Mutations in a nanobody directed at an ArnR1-like protein

The target is an ArnR1-like winged helix-turn-helix domain-containing protein from Sulfolobaceae.

Target sequence: MLSELKEKILSIINSYNRPVLFKDIKDQLNISTDALKRELNDLIKEGLIKKEKGRYALTEAGKKSLQR

Starting nanobody, numbered sequentially along the chain: QVQLQESGGGLVAAGGSLRLSCAASGNISGIAIYGWYRQAPGKERELVASIYGNGRTSYADSVKGRFTISRDNAKNTVYLAMASLKPEDTAVYYCAAVVAGDPDDDDDDGGGKKYWGQGTQVTVSS

Modelled complex:
Amino acid sequence: MLSELKEKILSIINSYNRPVLFKDIKDQLNISTDALKRELNDLIKEGLIKKEKGRYALTEAGKKSLQR
Amino acid sequence: QVQLQESGGGLVAAGGSLRLSCAASGNISGIAIYGWYRQAPGKERELVASIYGNGRTSYADSVKGRFTISRDNAKNTVYLAMASLKPEDTAVYYCAAVVAGDPDDDDDDGGGKKYWGQGTQVTVSS
């Protein structure tokens, strides 16, 4: 049960098929830098995305969350 | 390189409908996200609708329920169906495509690259 904004963020990351930069996500949204930072931290805490070497990617749980 | 060509713009009365088309050509296999943007006179360009790789869509609040983005993969074409048009929808509409960046490329930051069409004018008369 994800918010509309969280689902949008996961869909954006999923579309790239590779780990992406913060700007790659932000450029597809109309929210502030601070708002996106909070949402990404929440998604990491929920285990739906991971951050490695400054890039974001979906976990397997994150991918499954989009396959309803 | 990706090339985008919009069509379908024009003059329409308020309450009317239009369908915009955006044909993609060139190195299109790497396109991650298609979007429609618009820019009204004196305003900044704004994202109107997106269609993601998994087929999910997203819309600006101002157009939800009135506009529909879709794609035809066989034709490499993205559409924006616009209904219940209002004078405030008057703008140049741009198609955009985002391709993932190459993280090993020394000459960029590894971010995605966005390609734009030339734009098509939509004018909604009151």

The structures and binding effects described here may be plausible, but all are computed and none has been measured.

The first design carries D108E in CDR3 of the binder, where D108 has no lasting contact with the target. With this mutation, the binder is predicted to grip the target about as well as before. E108 also stays clear of the target, and elsewhere the hydrogen bond from binder S58 to target K8 is lost. Lengthening an acidic side chain that has no partner probably changes little. The starting sequence remains the working design.

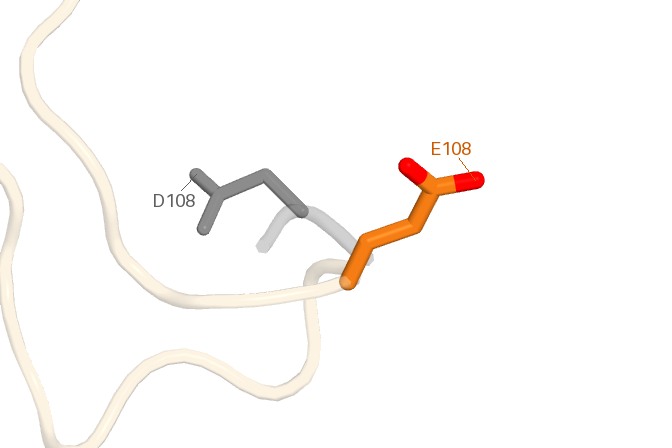
D108E, with no target residue near enough to draw; close-ups show the old side chain in gray, the new one in orange and target residues in blue. Each close-up shows one of several predicted models, with close polar atoms joined by dashes; the description keeps to bonds found in a majority of the models.

D106E makes the same exchange at a nearby CDR3 aspartate, which also lacks a stable partner on the target. The prediction classes this mutant as affinity-neutral. E106 keeps the negative charge and finds nothing to pair with, which likely explains the result. The mutation is not retained.

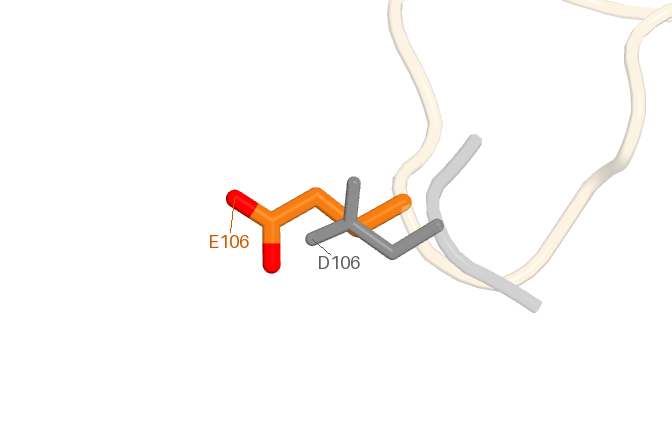
D106E, with no target residue within drawing distance.

G112A adds a methyl group to a CDR3 glycine whose backbone forms a hydrogen bond with target D24. The variant's predicted affinity is higher than that of the working design. A112 preserves the bond and also rests against target Y16. The methyl group probably fills a small space beside the aromatic ring, and because alanine is less flexible than glycine, it may also steady the loop. G112A enters the working design.

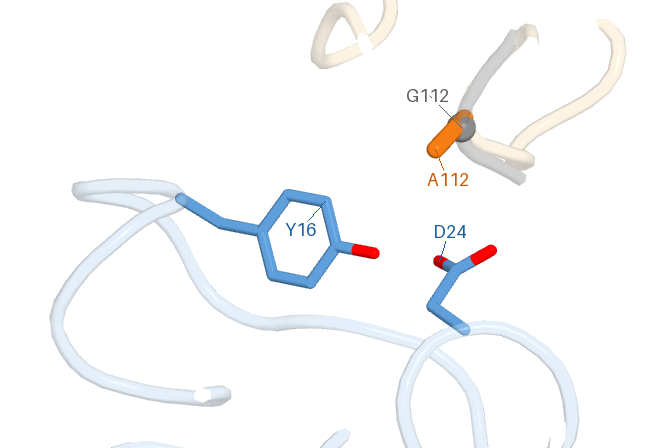
G112A with target Y16 and D24.

I33M alters a CDR1 residue that lies against target I12, S15, Y16 and Q28, all in helices. With methionine here, the binder is predicted to hold the target far less well. The model gives no reliable placement for the complex, so new contacts cannot be assigned. Both residues are hydrophobic, which suggests that shape matters: compact, branched isoleucine may fit this site in a way that a longer, flexible chain does not. I33 is kept.

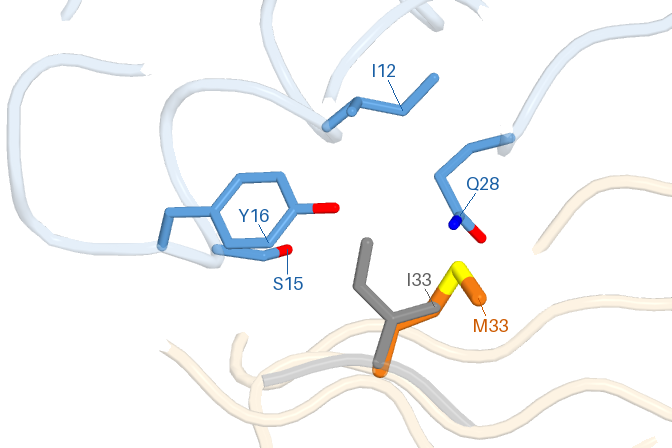
I33M, laid onto the pose of the earlier design, with target I12, S15, Y16 and Q28.

D109Y replaces a CDR3 aspartate that makes no persistent contact with the target. The computation classes the mutant as affinity-enhancing. Y109 has no persistent contact in this model either, while binder A100 gains contact with target Y16 and the backbone of binder G110 loses its hydrogen bond to target R55. These changes do not clearly explain the gain, although removing a charge from a very acidic loop could alter how the loop settles. D109Y joins G112A in the working design.

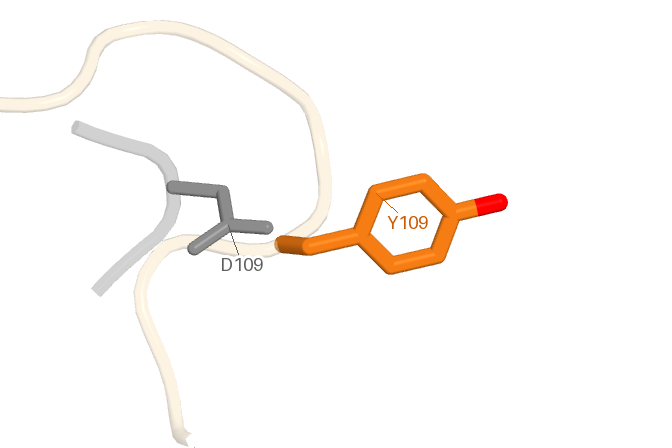
D109Y, with no target residue close enough to show.

The next design combines Y52V and G53L in CDR2. Binder Y52 sits against target S11 and I12, and the backbone of G53 forms a hydrogen bond with target S15. The variant's computed affinity is far lower than that of the working design, and no dependable binding arrangement emerges. Valine removes a broad aromatic surface, while leucine adds bulk where the backbone approaches the target helix closely. Either could be responsible, and neither mutation is kept.

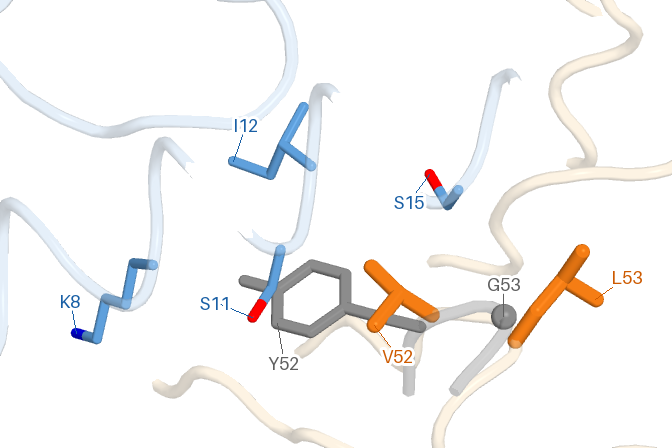
Y52V and G53L with target K8, S11, I12 and S15.

D106E is now tested in the background containing G112A and D109Y, where D106 still has no regular partner on the target. With this mutation, the binder is expected to grip about equally well. E106 again makes no lasting contact. A salt bridge appears between binder D108 and target K23, but it brings no evident benefit, and the working design is unchanged.

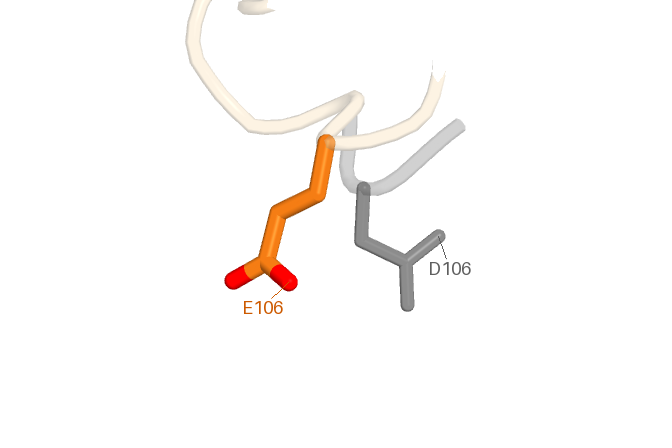
D106E in this background, with no target residue near enough to draw.

I33A in CDR1 is paired with V98F in CDR3. Binder I33 contacts target I12, S15, Y16 and Q28, and V98 leans on target Y16. The double mutant is predicted to be strongly affinity-reducing. A33 only grazes target S15 and Q28, whereas F98 reaches Y16, D27 and Q28. Binder Y37 gains a hydrogen bond to the backbone of target D27 and binder L47 meets target Q28, but the bond from binder G53 to target S15 disappears. Alanine may leave a cavity, or phenylalanine may push the binder out of position; the two effects cannot be separated. Both mutations are discarded.

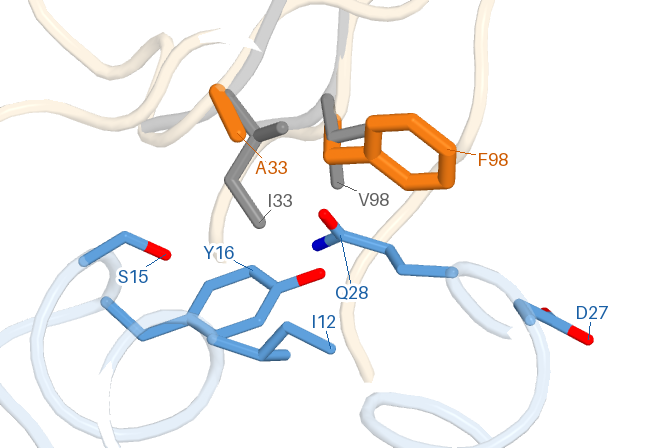
I33A and V98F with target I12, S15, Y16, D27 and Q28.

A32S and A100W together replace two binder alanines. A32 in CDR1 touches target S15 and Y16, and A100 in CDR3 touches target Y16 and R18. The variant's modelled affinity falls far below that of the working design. S32 keeps the old contacts and adds a hydrogen bond to the backbone of target S15, W100 extends to target V20, and binder G110 regains its backbone bond to target R55. The added contacts do not account for the loss. Crowding around target Y16 is possible, but neither mutation can be singled out, and both alanines stay.

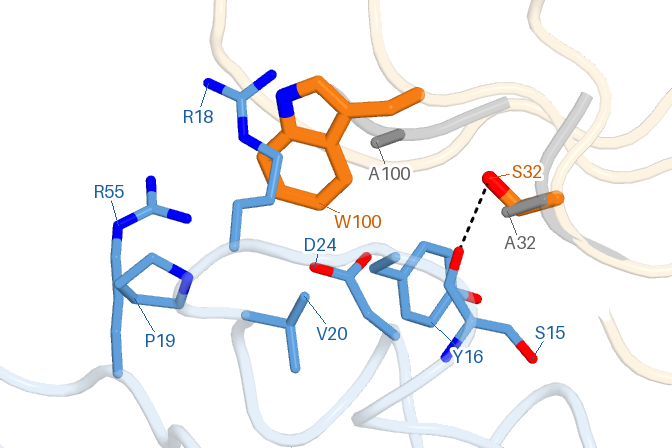
A32S and A100W with target S15, Y16, R18, P19, V20, D24 and R55.

Y52F removes the hydroxyl group from the CDR2 tyrosine that covers target S11 and I12. With phenylalanine, the binder's predicted grip is about the same. F52 contacts target K8 as well as S11 and I12. Elsewhere, binder L47 touches target Q28 and binder S58 forms a hydrogen bond with target K8. The ring, rather than the hydroxyl, appears to do the work at this position. The working design keeps Y52.

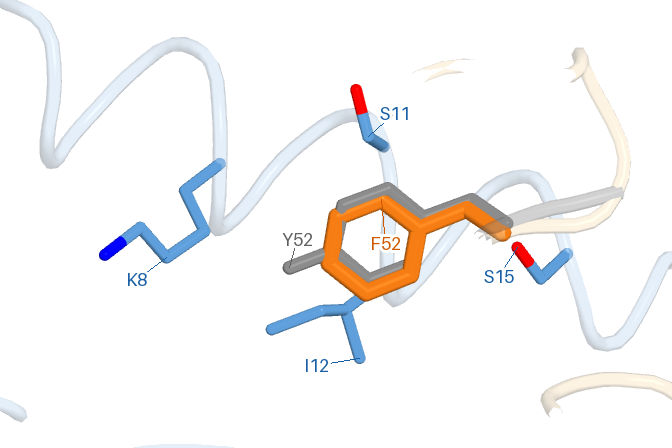
Y52F with target K8, S11, I12 and S15.

A32L, made alone, enlarges the CDR1 side chain that touches target S15 and Y16. The prediction classes this mutant as strongly affinity-reducing. L32 still touches both residues, but binder I33 loses target I12, A100 loses target Y16, and A112 loses its backbone bond to target D24. New contacts from binder L47 to target Q28 and from the backbone of binder Y59 to target K8 do not compensate. Leucine probably acts as a wedge in a space suited to a methyl group, displacing CDR1 and CDR3 together. A32 is retained.

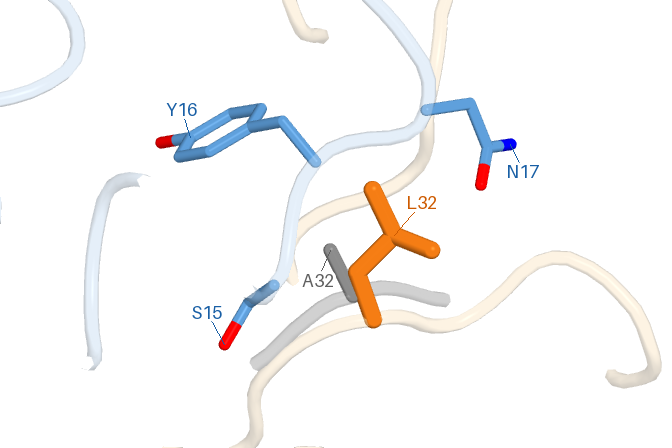
A32L with target S15, Y16 and N17.

R56L in CDR2 is combined with G110K in CDR3. Binder R56 lies against target L66 and forms a hydrogen bond with its backbone, while G110 only brushes target L21 and R55. The variant's affinity is predicted to exceed that of the working design. L56 lies along target E7, K8 and S11, and K110 makes only slight contact with target L21. Binder N54 and S58 gain hydrogen bonds to target S11 and K8, respectively, and binder L47 meets target Q28, although the salt bridge from binder K64 to target E4 is lost. Leucine may seat CDR2 more closely on the helix and removes a positive charge near target K8, while lysine may offset the acidity of CDR3. Neither mutation is tested alone, so the gain belongs to the pair, and both enter the working design.

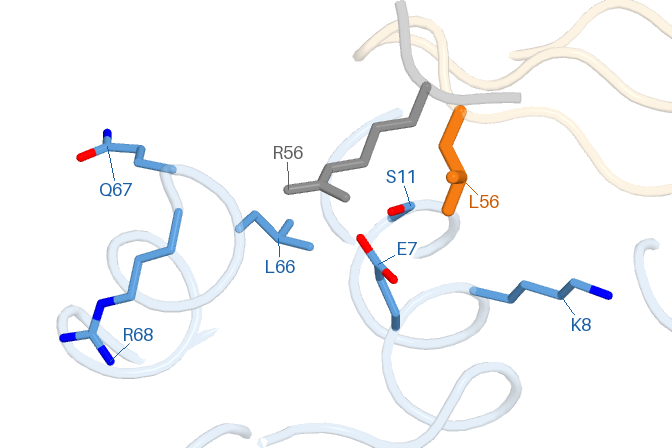
R56L with target E7, K8, S11, L66, Q67 and R68.

The following design carries I28T and Y52F. Binder I28, in CDR1, has no sustained contact with the target, and Y52 now rests on target K8, S11 and I12. With both mutations, the binder is computed to hold the target about as well as before. T28 stays off the interface, F52 reproduces the tyrosine's contacts, and binder D106 gains a salt bridge with target R55. The result again suggests that the hydroxyl at position 52 is dispensable. Neither mutation is adopted.

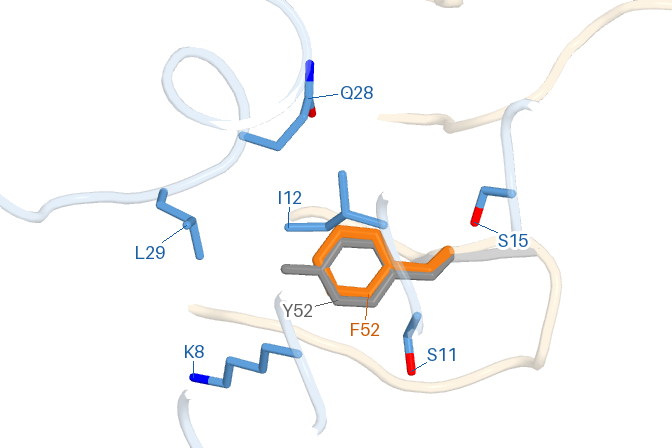
Y52F with target K8, S11, I12, S15, Q28 and L29.

D108E is revisited in the current working design, where binder D108 makes marginal contact with target R55. The mutant is classed as affinity-neutral in the prediction. E108 has no stable partner, so the marginal contact probably contributes little. D108 stays.

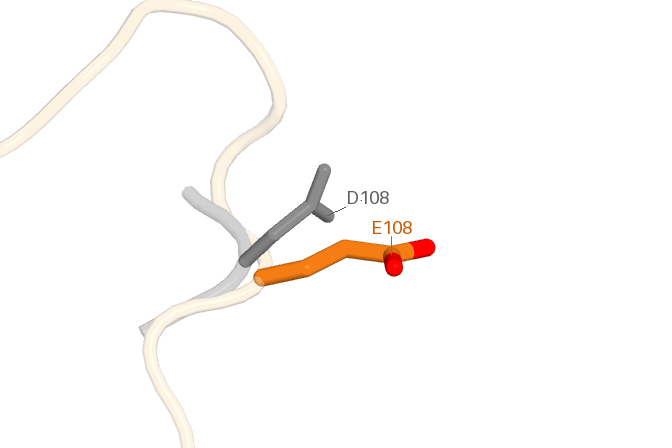
D108E in this background, with no target residue close enough to show.

A112L enlarges the CDR3 alanine that touches target Y16 and bonds through its backbone to target D24. The variant's expected affinity is lower than that of the working design. L112 presses against Y16 and D24 but lacks the backbone bond. Binder Y109 loses contacts it has by now made with target V20 and D24, and binder L56 leaves target S11. Binder L47, S50 and Y52 make new contacts around target Q28 and L29, which suggests a shift in position. Since alanine outperforms both glycine and leucine, the site appears to have room for a methyl group and little more. A112 is kept.

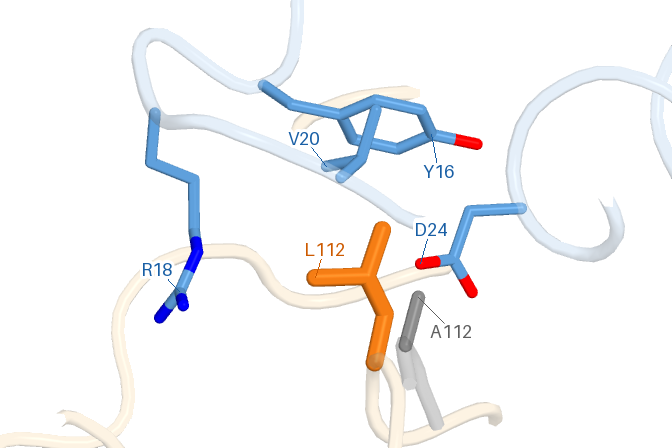
A112L with target Y16, R18, V20 and D24.

K114A shortens a CDR3 lysine that only skims target D27 and Q28. With this mutation, the binder's modelled grip is essentially unchanged. A114 does not reach the target. Binder Y52 gains a hydrogen bond to the backbone of target Q28 and the backbone of binder G101 gains one to target R18, while binder Y109 loses target V20. Despite the nearby acidic residue, the lysine's charge seems to add little. The mutation is not carried forward.

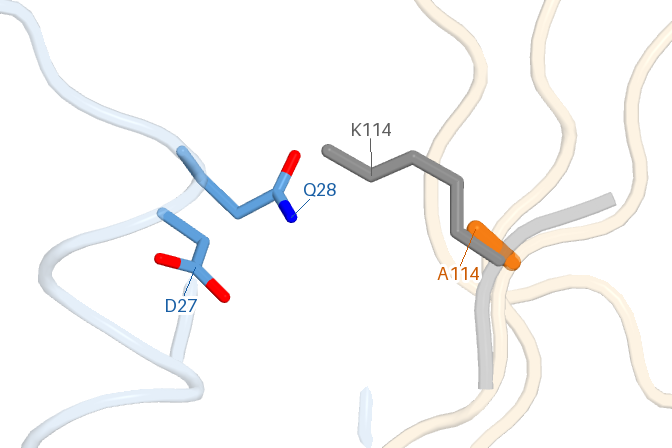
K114A with target D27 and Q28.

G53N in CDR2 is paired with Y109D, which restores the original CDR3 aspartate. The backbone of binder G53 bonds to target S15, and Y109 at this stage lies across target R18, V20, L21 and D24, with a hydrogen bond to D24. The double mutant is computed to be strongly affinity-reducing. N53 keeps the backbone bond and adds contacts with S15, but D109 is left with only a glancing contact at target L21. Binder I33, Y52 and L56 lose target I12, K8 and S11, respectively. Losing the ring and placing a negative charge near target D24 are plausible costs, consistent with the earlier gain from D109Y, but asparagine may also lift CDR2 off the helix. Their shares are unresolved, and both mutations are dropped.

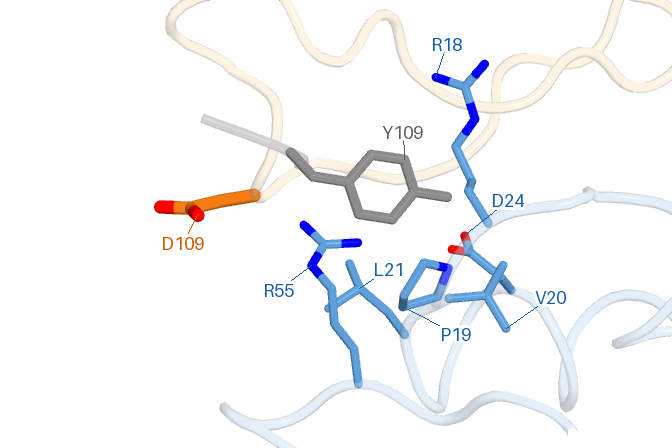
Y109D with target R18, P19, V20, L21, D24 and R55.

The best design overall carries R56L, D109Y, G110K and G112A. It is predicted to bind far better than the starting nanobody, and its interface is modelled with confidence.

Final sequence: QVQLQESGGGLVAAGGSLRLSCAASGNISGIAIYGWYRQAPGKERELVASIYGNGLTSYADSVKGRFTISRDNAKNTVYLAMASLKPEDTAVYYCAAVVAGDPDDDDDYKGAKKYWGQGTQVTVSS

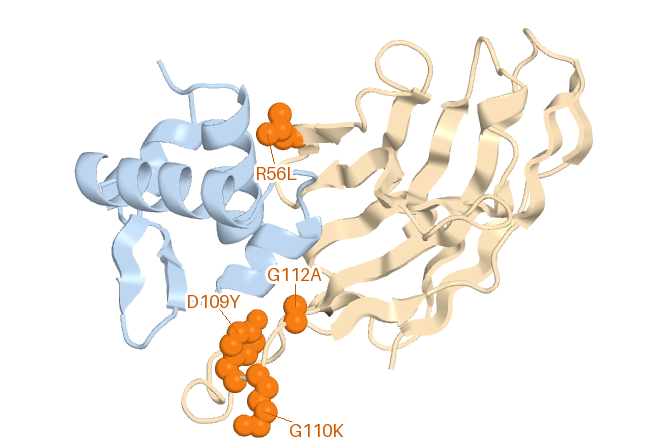
The whole final complex, with the target in pale blue, the binder in pale orange and the side chains that differ from the start as orange spheres.

Against this target, the predictions favor a close fit around helical residues I12, S15 and Y16. On the binder, that means branched, hydrophobic I33, small A32, and an alanine at 112 that touches target Y16 while its backbone bonds to target D24. Binder V98 and A100 complete the surface around Y16 and are best left small, although they were enlarged only alongside other mutations. Along target E7, K8, S11 and I12, the predictions favor an aromatic ring at binder position 52, either tyrosine or phenylalanine, and leucine at 56, whose benefit is seen only together with K110. Glycine remains the safest choice at 53, next to target S15. At binder position 109, tyrosine is preferred to aspartate, and in the final model it covers target R18, V20, L21 and D24.

The changes to avoid are leucine at binder positions 32 or 112, methionine at 33, and combinations that reshape the close-fitting residues around target S15 and Y16, even when they add local contacts. Exchanging aspartate for glutamate at 106 or 108, or trimming K114, makes little predicted difference.